Nanobody against a Flavobacteriales HPt domain protein: design notes

The target was an HPt domain-containing protein from Flavobacteriales, possibly one domain of a longer chain. HPt domains are helical proteins that relay phosphoryl groups in bacterial signalling. The binder was a nanobody of 113 residues. Both chains are numbered sequentially from their first residue, so the nanobody numbers do not follow an antibody scheme.

Target: MPSAHYNLDYLQQVFQGNDAMVQRILDSFEEQVPAYFEEMNHRWRSGRWQDIHPLAHKAKSSIGMLGMNGLLDHVLHIEQVSRTSSTPDDIGDRLRQACALLTLALDAMRRDRMSQLAARNASVDGEPSGAASRRAKRRLRRA

Starting design: DVQLVESGGGLVQPGGSLRLSCAASESISSLLLVAWYRQGPGEQRELVAVILSNGNTIYADSVKGRFTISRDNAKNMVYLLMSNLRPEDTAVYYCNRGHRRPWGQGTQVTVSS

Predicted starting complex, target first:
């Protein structure tokens, strides 16, 4: 499902259409990446700009895999300059811009995932109910 | 672009171990991920294992618990340690930056008594 803020094409190619593996990557992204930016901001405010590098590095791969190109540009810059010996003057502004883009991407991703879940619950299999759907699927009944 | 070269295949008995190597022409820290795939005789290429640039790993169910993917950024190498090998693991193994052309020549793993 294409979006102006992210896309799944790369992950679908890597995992050869295994949606469960793709969804696990998205779960991890929604749980971890916002926390990385919160901690990067804390370290920046504390004058510990070189300690930002590991967090930017962790965020980079997840962001890149989801085609979040504008956000990726900010994170790549932050990762690069956080290793310098002199205090970079633009990390704060880059973090602010990255957080704004992250918010937009997360909102789009959550909306798309909610729509996808609603479509699954209305499945063409004709499930009797949501709770029974999980049990029935696992039992693989013949009729 | 980035060239990935596989090595380390061979003939091994069931229950044995092998370590495959994937040498990269550029820094592997610049790659979003590196994946191992395999292709058995008459079969389509299938995903085996993935390592992300942040170190996280993902495995196909058929190899989980037996294979370990790892990387060495200083040597620009990705490894696949295969343990408790079974005849059904016989295949040409490929490393790739995410199911993308060009594919390397691969390295043959044969598990046979």
């Amino acid at each position: 499902m294409p979006s102006a803020h992210y896309n799944l094409d790369y992950l679908q190619q890597v995992f050869q259409g295994n949606d469960a593996m793709v969804q696990r990557i998205l779960d991890s992204f929604e749980e971890q990446v916002p926390a990385y930016f919160e901690e990067m901001n804390h370290r920046w405010r504390s004058g510990r700009w070189q300690d930002i590098h590991p967090l930017a590095h962790k965020a980079k791969s997840s962001i890149g895999m989801l085609g979040m190109n504008g956000l990726l540009d900010h994170v790549l810059h932050i990762e690069q300059v956080s290793r310098t010996s002199s205090t970079p003057d633009d990390i704060g502004d880059r973090l602010r811009q990255a957080c704004a883009l992250l918010t937009l991407a997360l909102d789009a991703m959550r909306r798309d995932r909610m729509s996808q879940l609603a479509a699954r619950n209305a499945s063409v299999d004709g499930e009797p109910s949501g709770a029974a759907s999980r049990r029935a699927k696992r039992r693989l009944r013949r009729a | 672009d980035v060239q990935l070269v596989e090595s380390g295949g061979g003939l091994v008995q069931p229950g044995g171990s092998l370590r495959l190597s994937c040498a990269a022409s550029e820094s592997i820290s610049s790659l979003l991920l590196v994946a191992w795939y395999r292709q058995g005789p008459g079969e389509q290429r299938e995903l085996v294992a993935v390592i992300l640039s942040n170190g996280n790993t993902i495995y196909a169910d058929s190899v989980k618990g037996r294979f370990t993917i790892s990387r060495d950024n200083a040597k620009n190498m990705v490894y696949l340690l295969m343990s408790n090998l079974r005849p059904e693991d016989t295949a040409v193994y490929y490393c790739n930056r995410g199911h993308r052309r060009p594919w390397g020549q691969g390295t043959q793993v044969t598990v046979s008594s």

The site was mostly helical. Its greasy part included Tyr10, Val14, Phe15, Met21, Ile25 and Met65 of the target, with polar neighbours such as Gln13, Gln16 and Ser61, and a positive charge at Arg24. In the starting design, Leu32 and Leu33 of CDR1 lay against Tyr10, while Val50 and Ile58 of CDR2 covered Phe15. The framework also took part: the backbones of Arg45 and Leu47 hydrogen-bonded to Gln16, and the Tyr37 side chain to the backbone of Val14.

The structures and the effects described here were all computed, each effect resting on how a structure prediction model judged the interface, and nothing was measured in a laboratory. Each mutant was compared with the working design, meaning the best one up to that point.

The first mutant carried two swaps, Leu32Trp in CDR1 and Val50Ile in CDR2. Leu32 had packed against Tyr10, Ser61, Gly64 and Met65 of the target, and Val50 against Phe15. The predicted affinity of the Leu32Trp, Val50Ile variant, set against the starting design, came out behind, so the working design stayed as it was. Neither new side chain could be placed reliably. Both swaps added bulk, which may have been hard to fit, but the pair does not show which one did the harm.

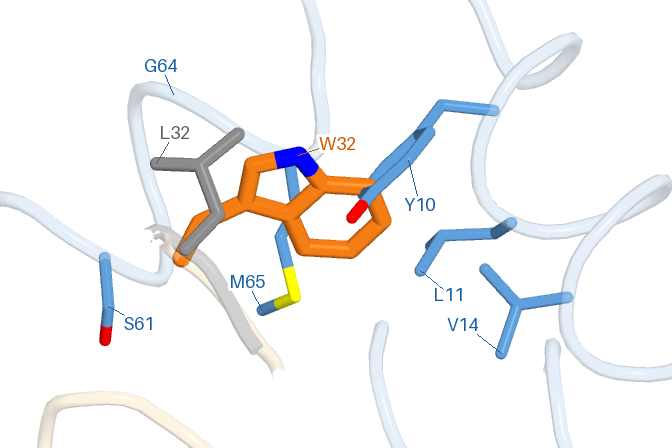
Leu32Trp laid onto the earlier design's pose, with the old side chain in gray, the new one in orange and target residues including Tyr10, Ser61 and Met65 in blue. These views use one predicted model apiece and draw its polar contacts as dashes; the description keeps to bonds found in a majority of the models.

The next swap was Leu52Met, in CDR2, where the leucine had sat against Met65 of the target. Applied to this binder, Leu52Met was predicted to be neutral for binding the target, and the leucine was kept. The methionine held on to Met65 and also reached Ile25. Both side chains are nonpolar and similar in size, which probably explains the small difference.

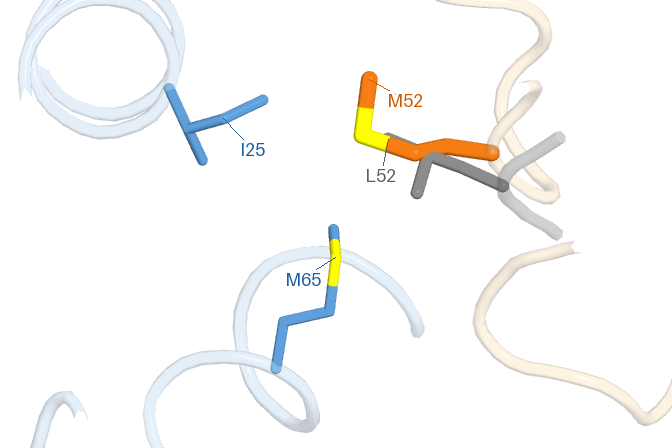
Close-up of Leu52Met with Ile25 and Met65 of the target.

Another double mutant combined Leu33Gln in CDR1 with Arg97Met in CDR3. Leu33 had packed on Tyr10 and Val14 of the target, while Arg97 had used its backbone to hydrogen-bond to Tyr10. On the matter of Leu33Gln with Arg97Met, predicted binding suffered badly, and the working design was unchanged. No dependable contacts could be read for either new residue. Placing a polar glutamine against a greasy patch is a plausible cause, though the share owed to Arg97Met is unknown.

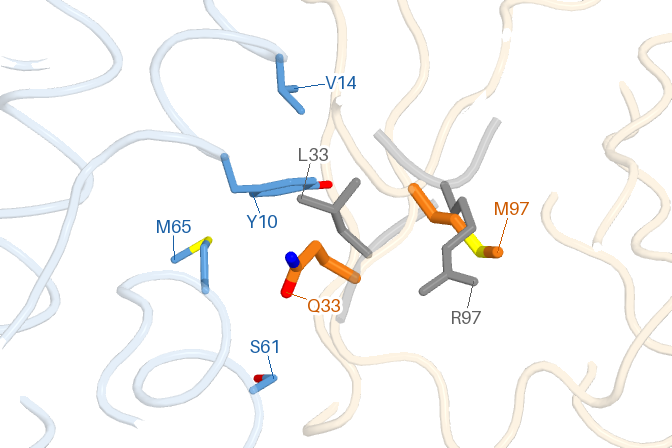
Close-up of Leu33Gln and Arg97Met with Tyr10, Val14, Ser61 and Met65 of the target.

Position 32 came up again in a mutant pairing Leu32Pro with His99Asn in CDR3. Leu32 still had its contacts with Tyr10, Ser61, Gly64 and Met65; His99 packed on Gln13 and Gln16 of the target and hydrogen-bonded to Gln16. The predicted affinity of the Leu32Pro, His99Asn variant, set against the working design, came out far ahead, and it became the new working design. Pro32 kept only Tyr10 and Met65. The Asn99 side chain hydrogen-bonded to the backbone of Gln13 and packed on that residue. Elsewhere, Leu52 shifted from Met65 to Ile25, and Asn54 gained a hydrogen bond to Gln32. The new bond from Asn99 may have helped, but the gain cannot be divided between the two swaps.

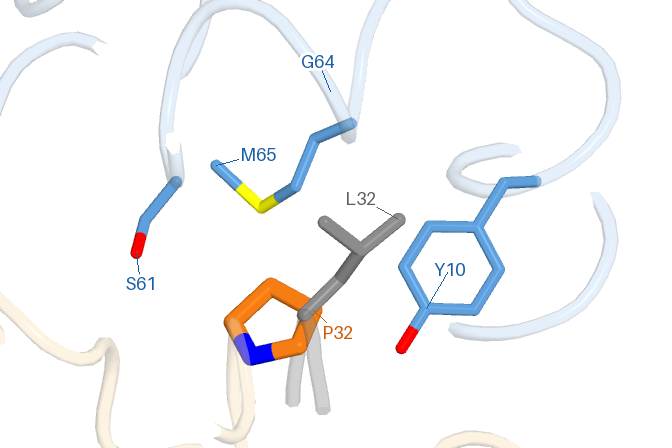
Close-up of Leu32Pro with Tyr10, Ser61, Gly64 and Met65 of the target.

Ser29Asn followed, also in CDR1, where the serine side chain had only grazed His57 of the target. Applied to this binder, Ser29Asn was predicted to be neutral for binding the target, so Ser29 stayed. The asparagine made similarly light contact with His57 and Ser61. One small polar side chain had replaced another where little was touched, which fits the lack of effect.

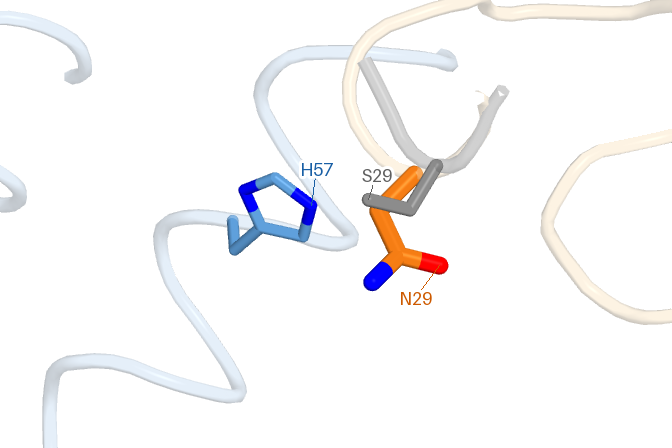
Close-up of Ser29Asn with His57 of the target.

The next mutant joined Leu33Tyr to Gly98Ala in CDR3. Leu33 packed on Tyr10 and Val14, and the backbone of Gly98 hydrogen-bonded to Gln13 of the target. On the matter of Leu33Tyr with Gly98Ala, predicted binding suffered badly, and neither swap was carried forward. The placement of both residues became unreliable. Each swap added size at a position in close contact with the target, so crowding is a reasonable guess, but the two effects cannot be separated.

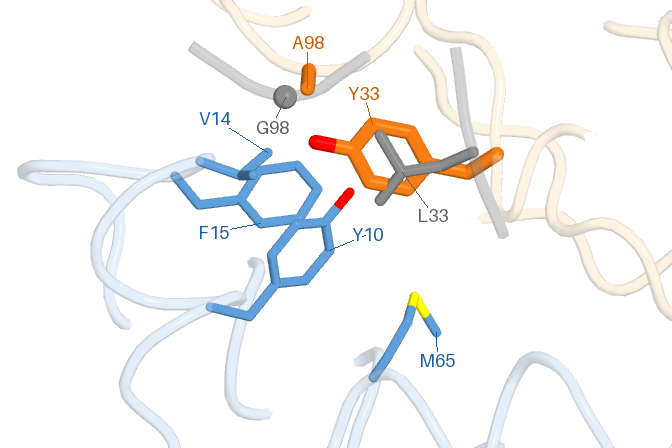
Close-up of Leu33Tyr and Gly98Ala with Tyr10, Val14, Phe15 and Met65 of the target.

Asn99Trp then tested CDR3 position 99 alone. The asparagine side chain had been hydrogen-bonded to the backbone of Gln13 and packed on the same residue. The predicted affinity of the Asn99Trp variant, set against the working design, came out far behind, and Asn99 was retained. The tryptophan lay against Gln13 and Gln16, but the hydrogen bond was gone. Broad aromatic contact apparently did not make up for that loss.

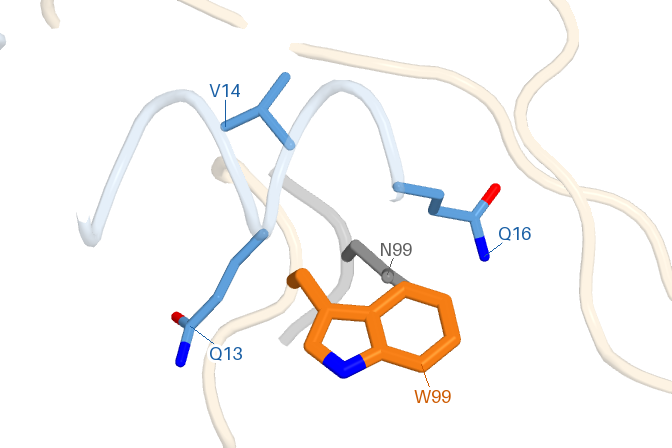
Close-up of Asn99Trp with Gln13, Val14 and Gln16 of the target.

A related mutant paired Gly98Ser with Asn99Phe. The residues being replaced were the glycine with its backbone hydrogen bond to Gln13 and the asparagine with its side-chain bond to the backbone of Gln13. Applied to this binder, Gly98Ser with Asn99Phe was predicted to be strongly detrimental to binding the target, and the working design stood. Neither new residue settled into a trustworthy position. Phenylalanine cannot form the side-chain hydrogen bond that asparagine made, which may be part of the reason, although Gly98Ser could also have contributed.

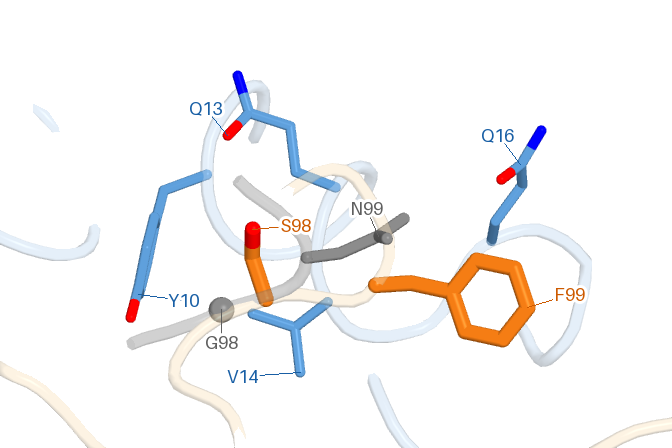
Close-up of Asn99Phe and Gly98Ser with Tyr10, Gln13, Val14 and Gln16 of the target.

Asn56Gln moved attention to CDR2, where Asn56 had a hydrogen bond to Ser28 of the target. On the matter of Asn56Gln, predicted binding improved, and the mutant became the working design. Gln56 made the same hydrogen bond to Ser28, so the contacts alone do not explain the gain. Glutamine has the same amide group on a longer side chain, and that extra reach may have suited the site better.

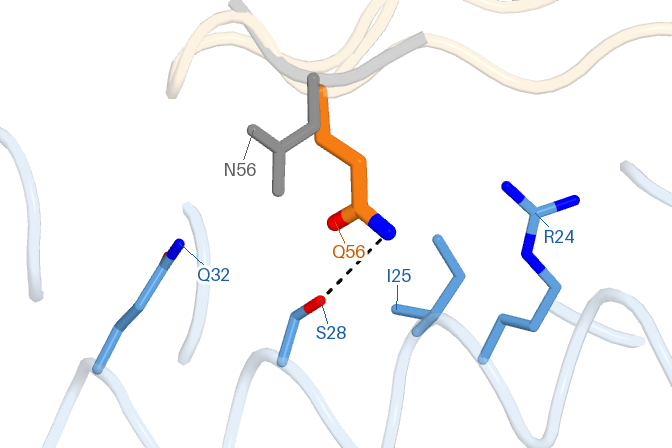
Close-up of Asn56Gln with Arg24, Ile25, Ser28 and Gln32 of the target.

Leu33Phe was a single swap at the CDR1 position that packed on Tyr10 and Val14. The predicted affinity of the Leu33Phe variant, set against the working design, came out far behind, and Leu33 was kept. The phenylalanine had no reliable placement. It is nonpolar like leucine, so its larger, flat ring is the likelier problem.

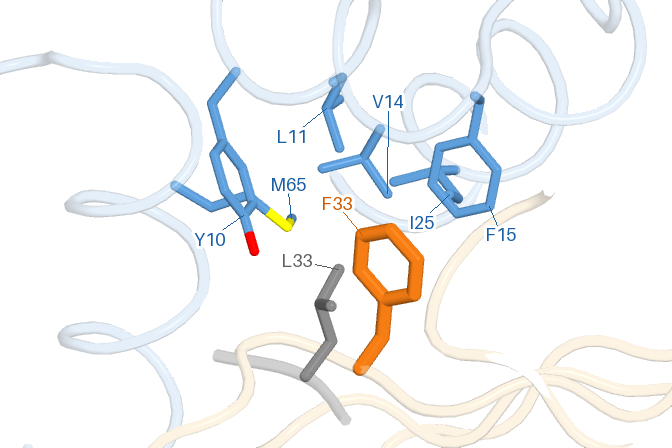
Close-up of Leu33Phe with target residues including Tyr10, Val14, Phe15 and Met65.

Leu31Pro changed a neighbouring CDR1 residue that had made only slight contact with Ser61 of the target. Applied to this binder, Leu31Pro was predicted to be neutral for binding the target, and Leu31 remained. The proline had no lasting contact with the target, and the backbone hydrogen bond from Ser29 to His57 also disappeared. Leu31 had contributed little contact to begin with, which probably left little to lose.

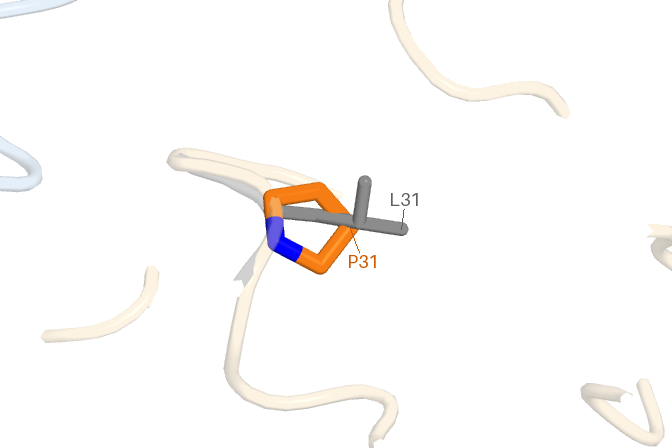
Close-up of Leu31Pro, with no target residue close enough to be drawn.

Gln56His returned to CDR2, replacing the glutamine that hydrogen-bonded to Ser28. On the matter of Gln56His, predicted binding suffered, and Gln56 stayed in the working design. The histidine touched Ser28 and Gln32 only lightly, without the hydrogen bond. Losing that polar contact is the likely reason.

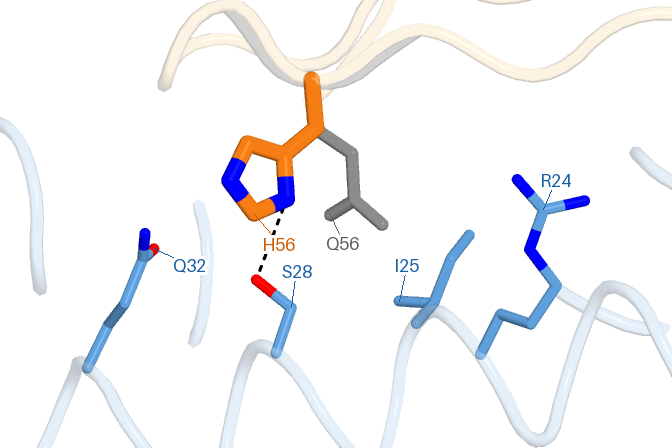
Close-up of Gln56His with Arg24, Ile25, Ser28 and Gln32 of the target.

Arg100Val was a swap in CDR3, where the arginine had packed against Tyr10 of the target. The predicted affinity of the Arg100Val variant, set against the working design, came out about even, and the arginine was kept. The valine made only faint contact with Gln13. Arg100 had no acidic partner among its contacts, so its charge was probably worth little here.

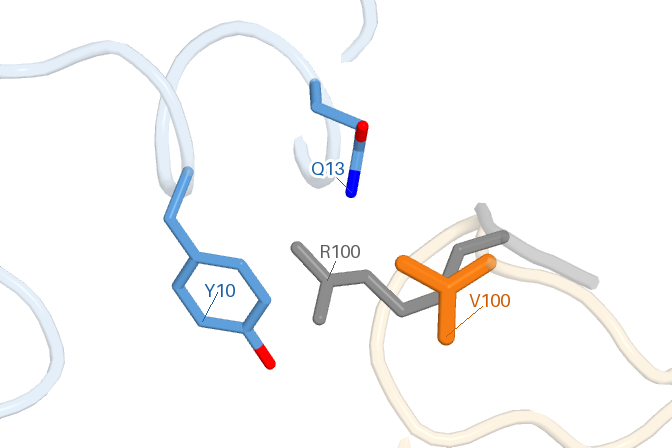
Close-up of Arg100Val with Tyr10 and Gln13 of the target.

Tyr59Val replaced a CDR2 tyrosine that had just brushed Met21 of the target. Applied to this binder, Tyr59Val was predicted to be neutral for binding the target, and Tyr59 stayed. The valine touched Met21 just as lightly, while the Ser29 backbone bond to His57 was lost. With so little contact before or after, a small effect is unsurprising.

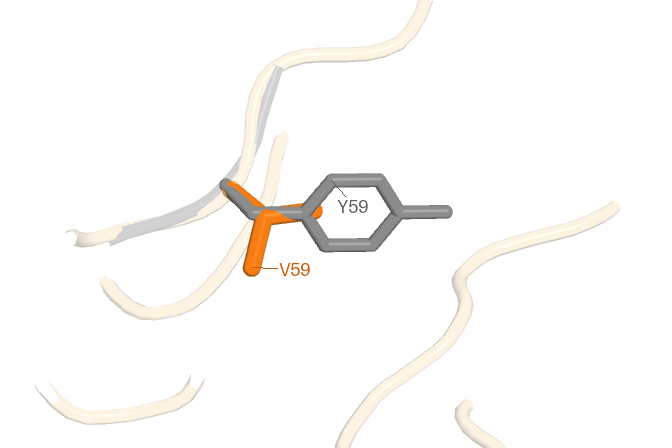
Close-up of Tyr59Val, with no target residue close enough to be drawn.

Val50Ile appeared again, this time with Arg100Tyr. Val50 packed on Phe15, and Arg100 on Tyr10. On the matter of Val50Ile with Arg100Tyr, predicted binding suffered badly, and both original residues were kept. Locally the contacts grew: Ile50 met Val14 and Phe15, and Tyr100 met Tyr10 and Gln13. The Asn99 backbone gained a hydrogen bond to Gln13, but the one from Gly98 was lost, as were the Ser29 bond to His57 and Leu52's contact with Ile25. The added bulk may have disturbed these neighbours, though the pair does not show which swap was responsible.

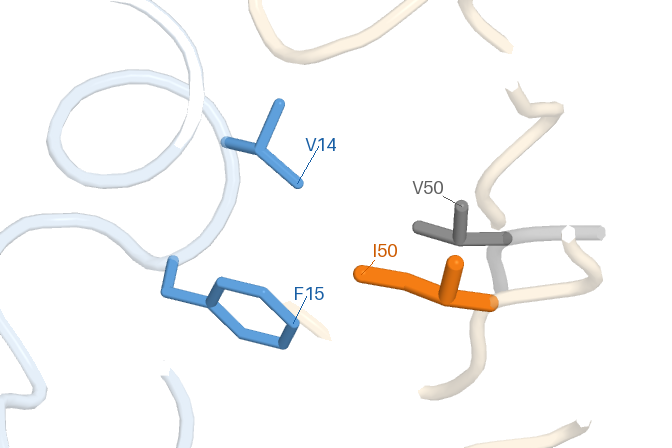
Close-up of Val50Ile with Val14 and Phe15 of the target.

Gly98Tyr tested the CDR3 glycine by itself, with its backbone hydrogen bond to Gln13. The predicted affinity of the Gly98Tyr variant, set against the working design, came out far behind, and Gly98 stayed. The model placed the binder differently, with Tyr98 against Pro34, Glu38 and Cys99 of the target. A large side chain probably could not be accommodated where glycine had been.

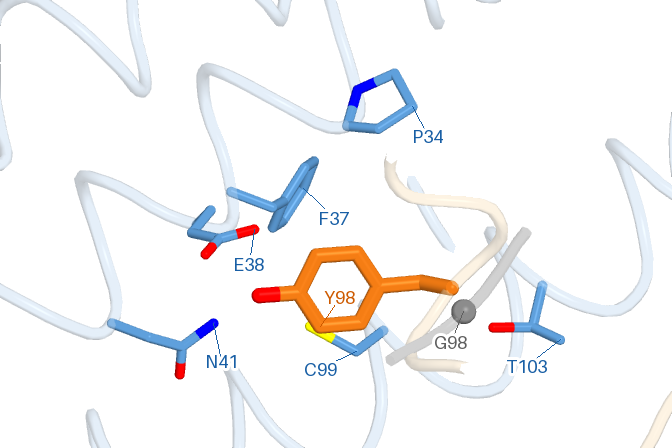
Close-up of Gly98Tyr, with the old binder laid onto the new pose and target residues including Pro34, Glu38 and Cys99.

The best design overall was therefore the Asn56Gln mutant, which differed from the start by Leu32Pro, Asn56Gln and His99Asn. It was predicted to bind far better than the starting design.

Final design: DVQLVESGGGLVQPGGSLRLSCAASESISSLPLVAWYRQGPGEQRELVAVILSNGQTIYADSVKGRFTISRDNAKNMVYLLMSNLRPEDTAVYYCNRGNRRPWGQGTQVTVSS

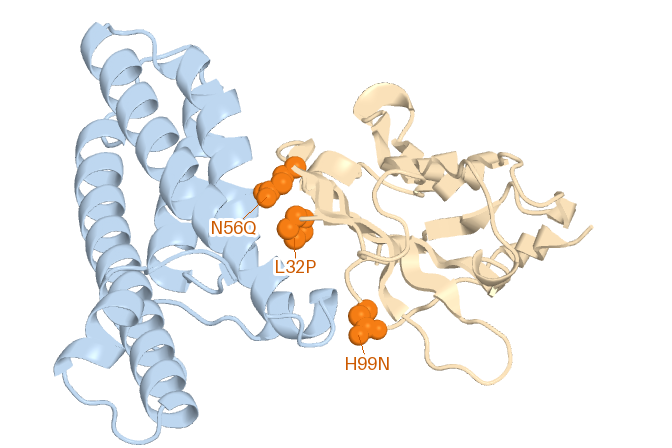
The whole final complex, with the target in pale blue, the binder in pale orange and the side chains that differ from the start as orange spheres.

For this target, the predictions favored a compact, greasy centre bordered by well-placed polar groups. Binder position 33 wanted leucine against Tyr10 and Val14: phenylalanine alone was costly, and glutamine and tyrosine failed in company with other swaps. Position 98 wanted glycine, whose backbone bonded to Gln13; tyrosine alone was very harmful, and alanine and serine did poorly in pairs. Position 99 wanted a small polar side chain such as asparagine, not a large aromatic one. Position 56 favored glutamine, which could bond to Ser28, over asparagine or histidine.

Other lessons are less certain. Proline at 32 came with a large gain, but only alongside Asn99. Valine at 50 looked preferable to isoleucine, though isoleucine was never tried alone. Position 52 accepted leucine or methionine, and the single swaps tried at 29, 31, 59 and 100 mattered little. Tyr37, Arg45, Leu47 and Ile58 also carried contacts but were never varied, so keeping them is the cautious choice. Lys64 sat near the target's Arg24, a pairing of like charges that was also left untested. Above all, the predictions advise against adding bulk at 33, 98 or 99 merely to gain contact.